Edits to a minibinder against the Clostridium transcriptional regulator SlyA

Target sequence (SlyA, possibly one domain of the protein): MDKDNLLKVSESLVEFLWIIQNNMVKMPDIPKALEIAKNSQDECCSDLSIPPSHIRVIFYLIHYNSSPISQIADNLGISKPNMTPIIDNLINYGLVKRYNDPNDRRILRIELTKKAYDLLDAFRVVVCNSFKEKISTLSDDDIIILDDSISNLITILRKLK

Starting binder sequence: SLKELYKKYYLKFILYISARVENFKKSGLMSKEEFLKELNEMFDGFEKYSKIMQELIKKEEKQ

A model of the two together, with the target as the first chain:
């Protein structure tokens, strides 16, 4: 690969990221998204005061669905003393539930609640609507080109790992 | 204010992670080990940033 060609592509990627960041990615109506997902009486979700360590557990559980507490601690590299208050806080927020494993009552399992999934979906909807509004000013032909271009870009960038 | 700046960055990080995790869940392109590595790397950095910013915010409010 020619070094000049690599530099040109790299400069194009930087310009692309700048355009996306400055023209397309804006913070959507987060208060509106929270209200849509909110059960109206939960203060923790309305001001986004959930610590990053607690959110880490939520995103782990999106993938694992349900997991023993010890496995969460091991996979996330969180000590057992630090896991207990995180889980207790998440239960208090109504975002996870704790239950005994049906086959071994000594094992405590954690899984996401419906409220947690509703909040995650509301965030997704707000982000998607923000992009939809931005690209709605493009012609139908430009939307088709954009879709093809993004699909190709994603395919190539996924090889970089 | 530092508190408002932190809130904006916090929200951007959450939106970024949400989109990333949804793509992983739908595509199945990442192994379980790759998912954990990426998750842990993103949150290790964010948690360090959050701790520093919260300390600075406390100092600003204390004055």
């Amino acid at each position: 690969m020619d070094k000049d060609n690599l530099l040109k592509v790299s400069e194009s990627l930087v310009e692309f990221l700048w355009i996306i960041q400055n023209n397309m990615v804006k913070m959507p109506d987060i208060p509106k998204a929270l209200e849509i997902a909110k059960n109206s009486q939960d203060e923790c979700c309305s001001d986004l005061s959930i610590p990053p360590s607690h959110i880490r557990v939520i995103f782990y559980l999106i993938h694992y669905n349900s997991s023993p507490i010890s496995q969460i601690a091991d996979n996330l590299g969180i000590s057992k003393p630090n896991m207990t208050p995180i889980i207790d806080n998440l239960i208090n927020y109504g975002l996870v539930k704790r239950y005994n494993d049906p086959n071994d009552r000594r094992i405590l399992r954690i899984e996401l609640t419906k409220k947690a999934y509703d909040l995650l979906d509301a965030f997704r909807v707000v982000v998607c609507n923000s992009f939809k509004e931005k690209i709605s000013t493009l012609s139908d032909d430009d939307i088709i080109i954009l879709d093809d271009s993004i699909s190709n870009l994603i395919t190539i960038l996924r090889k970089l790992k | 204010s530092l508190k408002e700046l932190y809130k904006k960055y916090y929200l951007k990080f959450i939106l970024y992670i949400s989109a990333r995790v949804e793509n992983f869940k739908k595509s199945g392109l990442m192994s379980k080990e790759e998912f954990l590595k990426e998750l842990n790397e993103m949150f290790d950095g964010f948690e360090k940033y959050s701790k520093i910013m919260q300390e600075l915010i406390k100092k600003e409010e204390k004055q």

The site was largely helical, with a nonpolar stretch formed by target Ile30, Leu48, Ile55, Phe59, Phe123 and Val127, and a more polar flank including Arg56, His63, Tyr64 and Asn75. The 63-residue binder laid its first helix mainly along the former and its second along the latter. All structures and changes in binding were computed, not measured. Each mutant was made from the best design so far and compared with it.

The first mutant, F43W, enlarged a ring on the binder's second helix that rested against target Pro52, Ile55, Arg56 and Phe59. It was predicted to bind far more weakly, and no reliable complex was obtained. The indole was probably too bulky for that space.

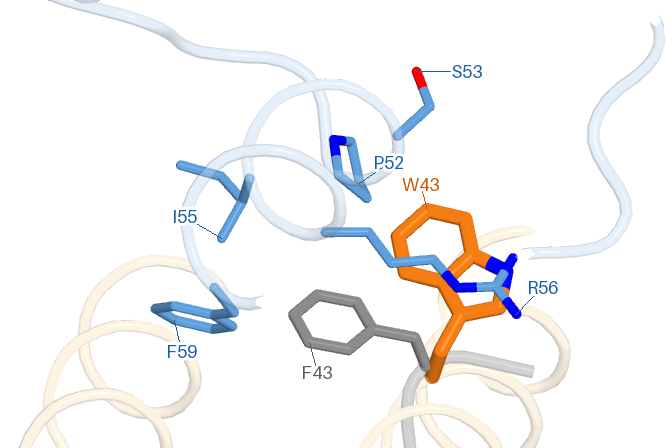
F43W beside target Pro52, Ile55, Arg56 and Phe59, with the old side chain in gray, the new one in orange and target residues in blue. These views use one predicted model apiece and draw its polar contacts as dashes; a bond that most other predictions lack is treated as absent in the text.

L29I/F43Y added a hydroxyl to the same ring and altered a binder loop leucine that grazed target Arg158 and Lys161. Predicted binding was again much weaker, with no dependable pose. Burying a hydroxyl may have been costly, although the loop edit could also have contributed.

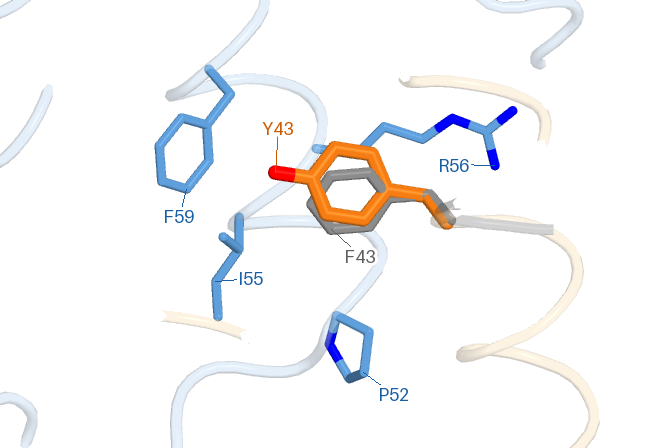
F43Y overlaid on the earlier design's pose, with target Pro52, Ile55, Arg56 and Phe59.

F43E put an acid in place of that ring, near target Arg56. This mutant was predicted to bind far more weakly and could not be placed with confidence. Any attraction to the arginine apparently failed to make up for the lost nonpolar packing.

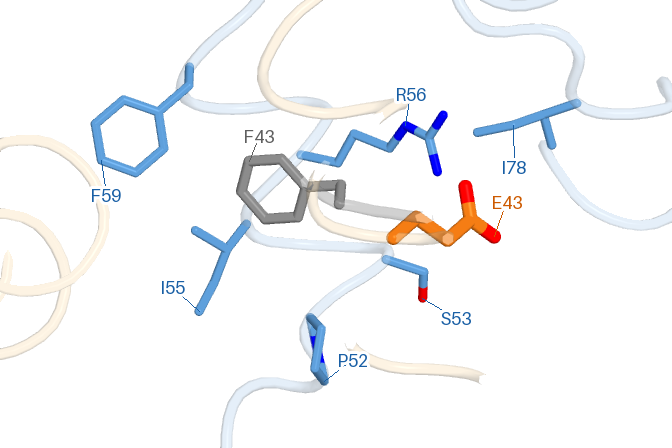
F43E overlaid on the earlier design's pose, among target Pro52, Ile55, Arg56 and Phe59.

K7H replaced a lysine on the first helix that only brushed target Asp47. Predicted binding was essentially unchanged, and the edit was not kept. The histidine made equally marginal contact with target Ile30, suggesting a peripheral position.

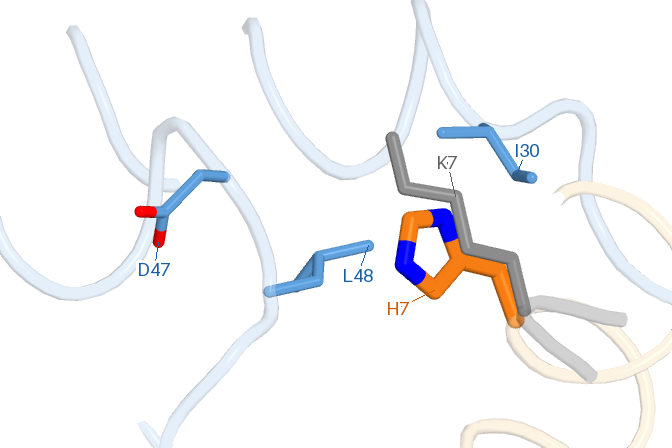
K7H near target Ile30, Asp47 and Leu48.

F43Y/D44P combined the tyrosine edit with replacement of binder Asp44, which formed a salt bridge with target Arg56. The pair was predicted to bind much more weakly and gave no trustworthy pose. Proline cannot make that bridge and tends to break helices, but its effect could not be separated from that of the tyrosine.

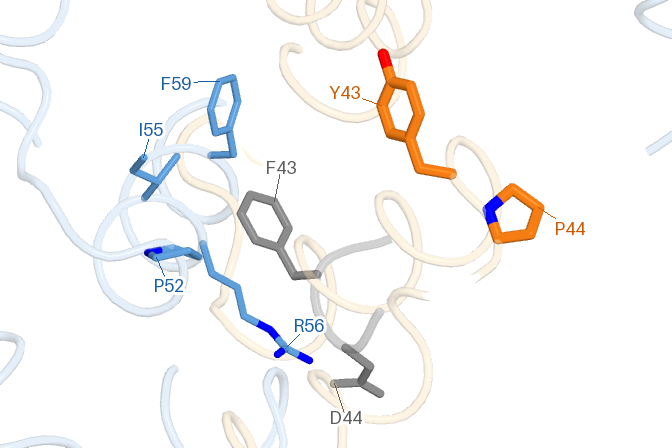
F43Y/D44P overlaid on the earlier design's pose, with target Pro52, Ile55, Arg56 and Phe59.

L11F changed a first-helix leucine lying against target Ile30 and Leu48. The mutant was predicted to bind more tightly and became the best design so far. The phenylalanine kept both partners and reached target Phe123, while binder Lys12 settled against target Val25. The larger ring probably filled the nonpolar space more completely.

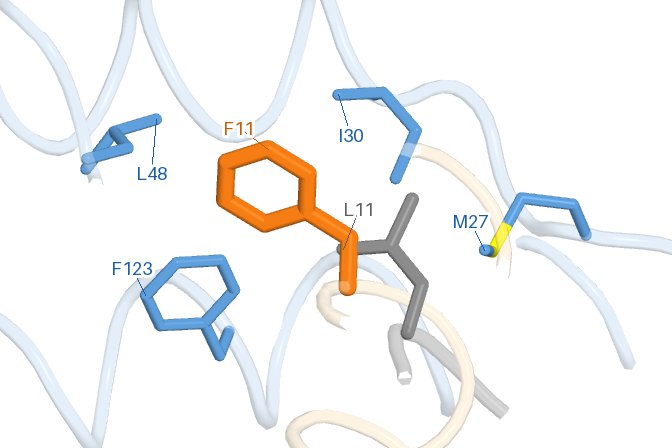
L11F among target Met27, Ile30, Leu48 and Phe123.

I17L exchanged one isomer for another at a first-helix position touching target Phe59. It was predicted to bind far more weakly. The leucine still met Phe59, although binder Lys12 lost target Val25 and binder Glu47 lost target Ser53. Side-chain shape may have mattered, but these contacts did not explain so large an effect.

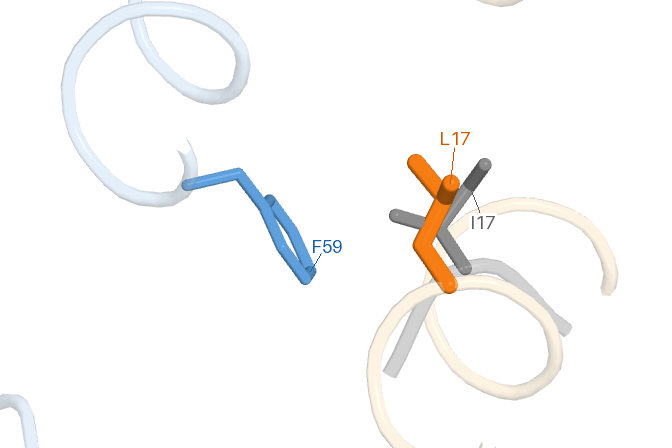
I17L beside target Phe59.

L36I made the reverse exchange on the second helix, where the leucine lay against target Tyr60 and Asn75. The prediction showed no clear change in binding, so Leu36 stayed. The isoleucine kept Asn75 and traded Tyr60 for Tyr64, with small gains and a loss elsewhere. This patch seemed to accept either shape.

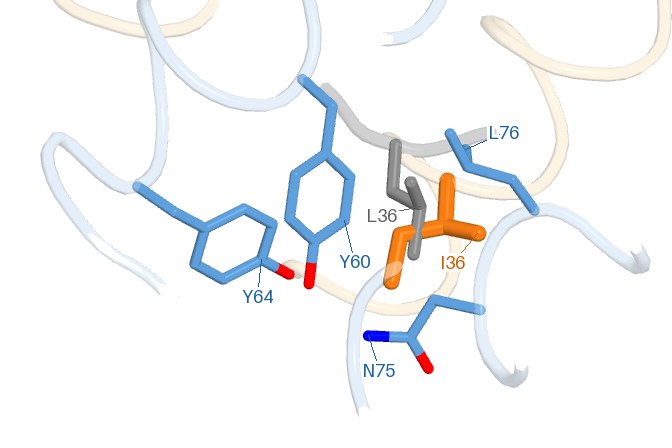
L36I with target Tyr60, Tyr64, Asn75 and Leu76.

Y10F/F11Y moved a hydroxyl between adjacent binder rings. Tyr10 had touched target Ile50 and hydrogen-bonded to its backbone, while Phe11 had contacted target Ile30, Leu48 and Phe123. The mutant was predicted to bind much more weakly, and its pose was uncertain. Either losing the hydrogen bond or putting a polar group in a nonpolar pocket could have been responsible.

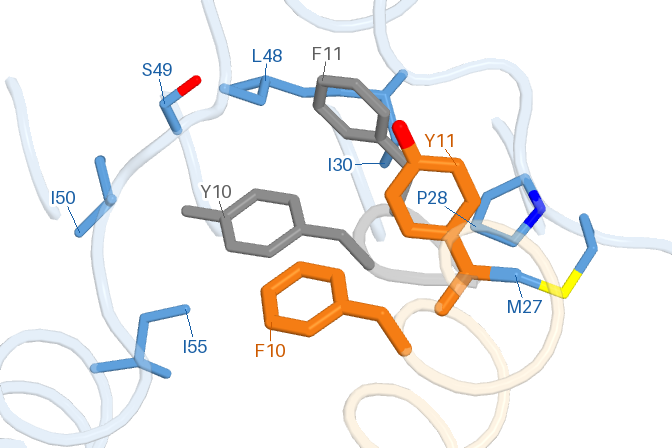
Y10F/F11Y near target Met27, Ile30, Leu48, Ile50 and Ile55.

K8Q removed the charge from a first-helix residue with no persistent target contact. It was predicted to bind more tightly and was carried forward with L11F. The glutamine made no lasting contact either. Binder Phe11, Lys12 and Val21 lost their contacts with target Phe123, Val25 and Ile62, respectively, and binder Arg20 approached the like-charged target Arg158. The contacts therefore did not account for the gain.

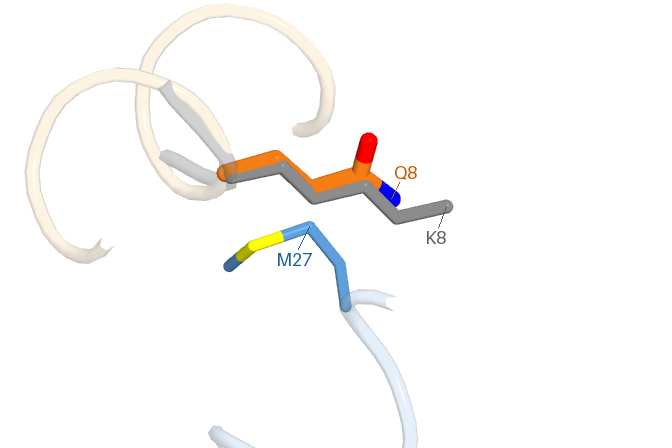
K8Q near target Met27, with the old binder overlaid on the new pose.

Q8Y/E47S changed that glutamine along with binder Glu47, which lay against target Pro52 and Ser53 and formed a salt bridge with Arg56. Predicted binding was far weaker, and no credible complex emerged. Serine is too short and lacks the charge to replace the bridge, a plausible cause, though the tyrosine was not tested alone.

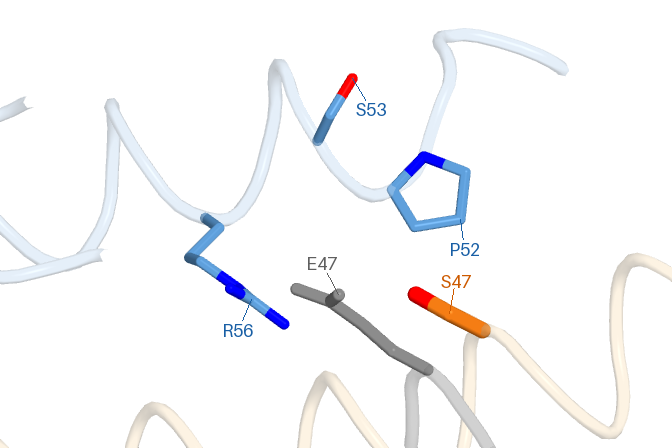
E47S beside target Pro52, Ser53 and Arg56.

S18L/K32D edited both helices. Binder Ser18 had scarcely reached target Phe59 and Phe123, and binder Lys32 had lain against target His63 and Tyr64. This mutant was predicted to bind more tightly, and both edits were kept. Leu18 packed against both phenylalanines, while Asp32 hydrogen-bonded to His63 and stayed against Tyr64. A filled nonpolar gap, the new polar bond or both may have helped.

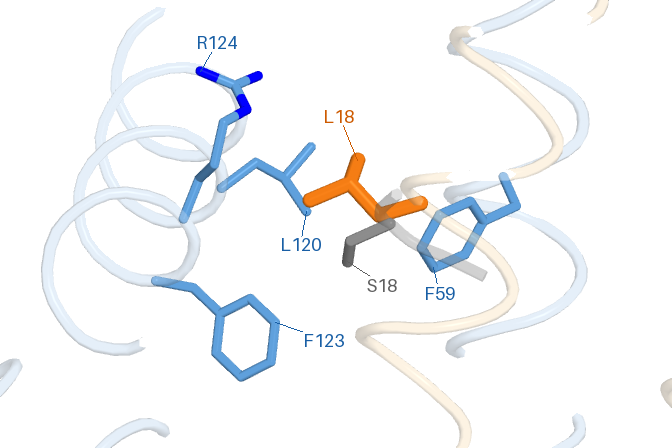
S18L among target Phe59, Leu120, Phe123 and Arg124.

L15F/I17A enlarged binder Leu15, which contacted target Phe123, Val127 and Phe131, and shortened binder Ile17 beside target Phe59. The pair was predicted to bind more tightly and became the best design so far. Phe15 kept Phe123 and Val127 and exchanged Phe131 for Arg124 and Cys128, while Ala17 still touched Phe59. Binder Gln8 now met target Lys26 and Met27, hydrogen-bonding to the latter's backbone, although binder Leu18 lost Phe123. The two size changes may have seated the helix better, but neither was isolated.

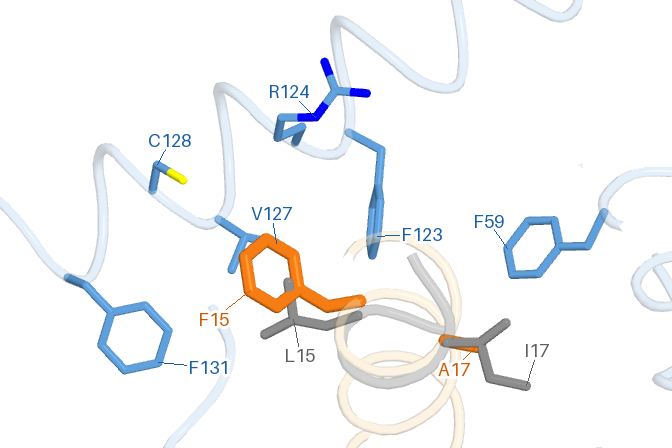
L15F/I17A with target Phe59, Phe123, Arg124, Val127 and Cys128.

Y10K replaced the binder tyrosine that lay against target Leu48 and bonded to the Ile50 backbone. It was predicted to bind more weakly and was dropped. The lysine preserved the hydrogen bond but lost Leu48, and contacts shifted at binder Phe11, Lys12 and Phe15. The bond alone thus seemed insufficient without the ring's packing.

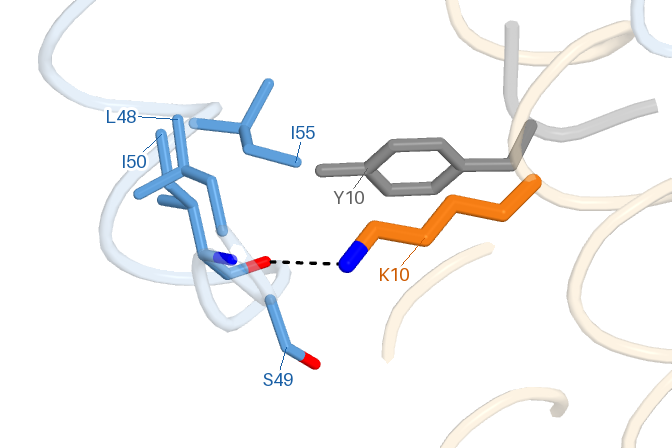
Y10K beside target Leu48, Ser49, Ile50 and Ile55.

K7L/E22Q altered two first-helix residues: Lys7, by then resting on target Leu48, and Glu22, which formed a salt bridge with target Arg124. Predicted binding stayed about the same, and neither edit was retained. Leu7 only grazed target Ser49, and Gln22 only grazed Arg124. Binder Phe43 gained contact with target Pro52 but lost a backbone hydrogen bond to Arg56, and binder Tyr10 lost Leu48. The Arg124 bridge appeared dispensable, unless the changes offset each other.

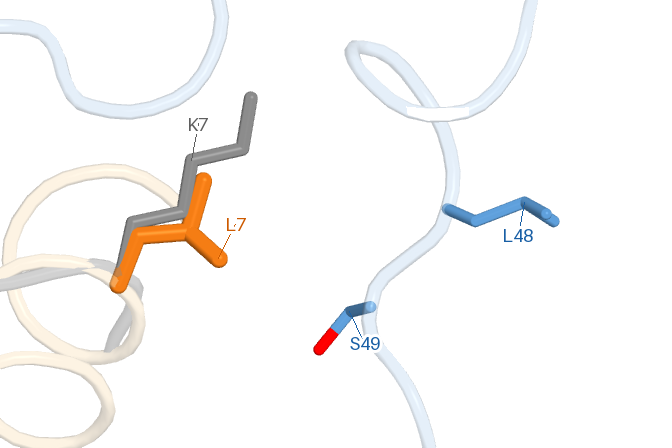
K7L near target Leu48 and Ser49.

K12L/F15V replaced binder Lys12, which lay along target Val25 and Met27 and bonded to the Val25 backbone, and binder Phe15, which contacted target Phe123, Arg124, Val127 and Cys128. The mutant was predicted to bind more weakly and was not kept. Leu12 made no stable contact, and Val15 reached only Phe123 and Val127. Losing the hydrogen bond, the ring's reach or both probably explained the decline.

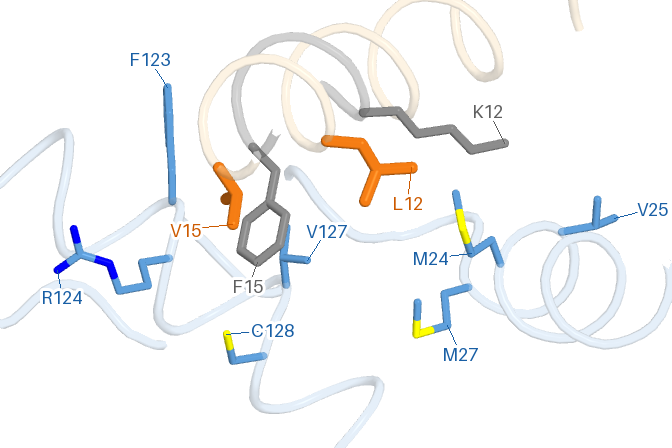
K12L/F15V with target Val25, Met27, Phe123, Arg124, Val127 and Cys128.

The best design overall carried K8Q/L11F/L15F/I17A/S18L/K32D. It had a confidently modelled interface and was predicted to bind far more tightly than the starting binder.

Final binder sequence: SLKELYKQYYFKFIFYALARVENFKKSGLMSDEEFLKELNEMFDGFEKYSKIMQELIKKEEKQ

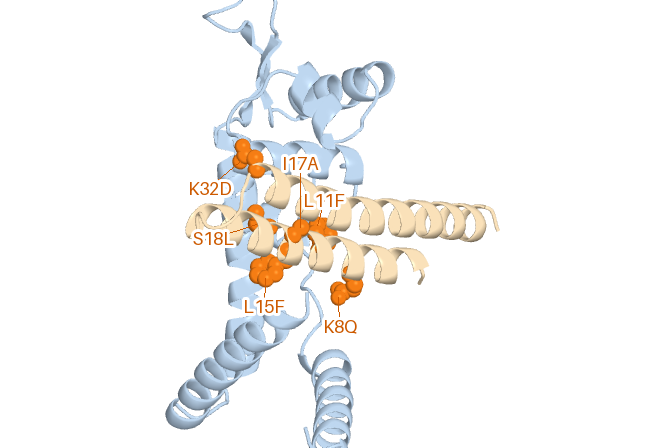
The whole final complex, with the target in pale blue, the binder in pale orange and side chains that differ from the start as orange spheres.

For this target, the predictions favored phenylalanine at binder position 43, against target Ile55, Arg56 and Phe59, and at position 11, against target Ile30, Leu48 and Phe123. They also favored tyrosine at 10, which supplied both packing and a backbone hydrogen bond. With the caveat that these edits came in pairs, they favored Phe15 and Leu18 on the target's nonpolar stretch, a small Ala17 beside Phe59, and Asp32 facing target His63. Glutamine was preferred to lysine at 8, while positions 7 and 36 tolerated the replacements tried.

The predictions also supported keeping binder Asp44 and Glu47 around target Arg56, and Lys12 at the target's Val25 loop, although each was changed only alongside another edit. They argued against larger, hydroxylated or acidic side chains at 43, leucine at 17 and lysine at 10 and, less certainly, against tyrosine at 11, valine at 15 and proline within the second helix.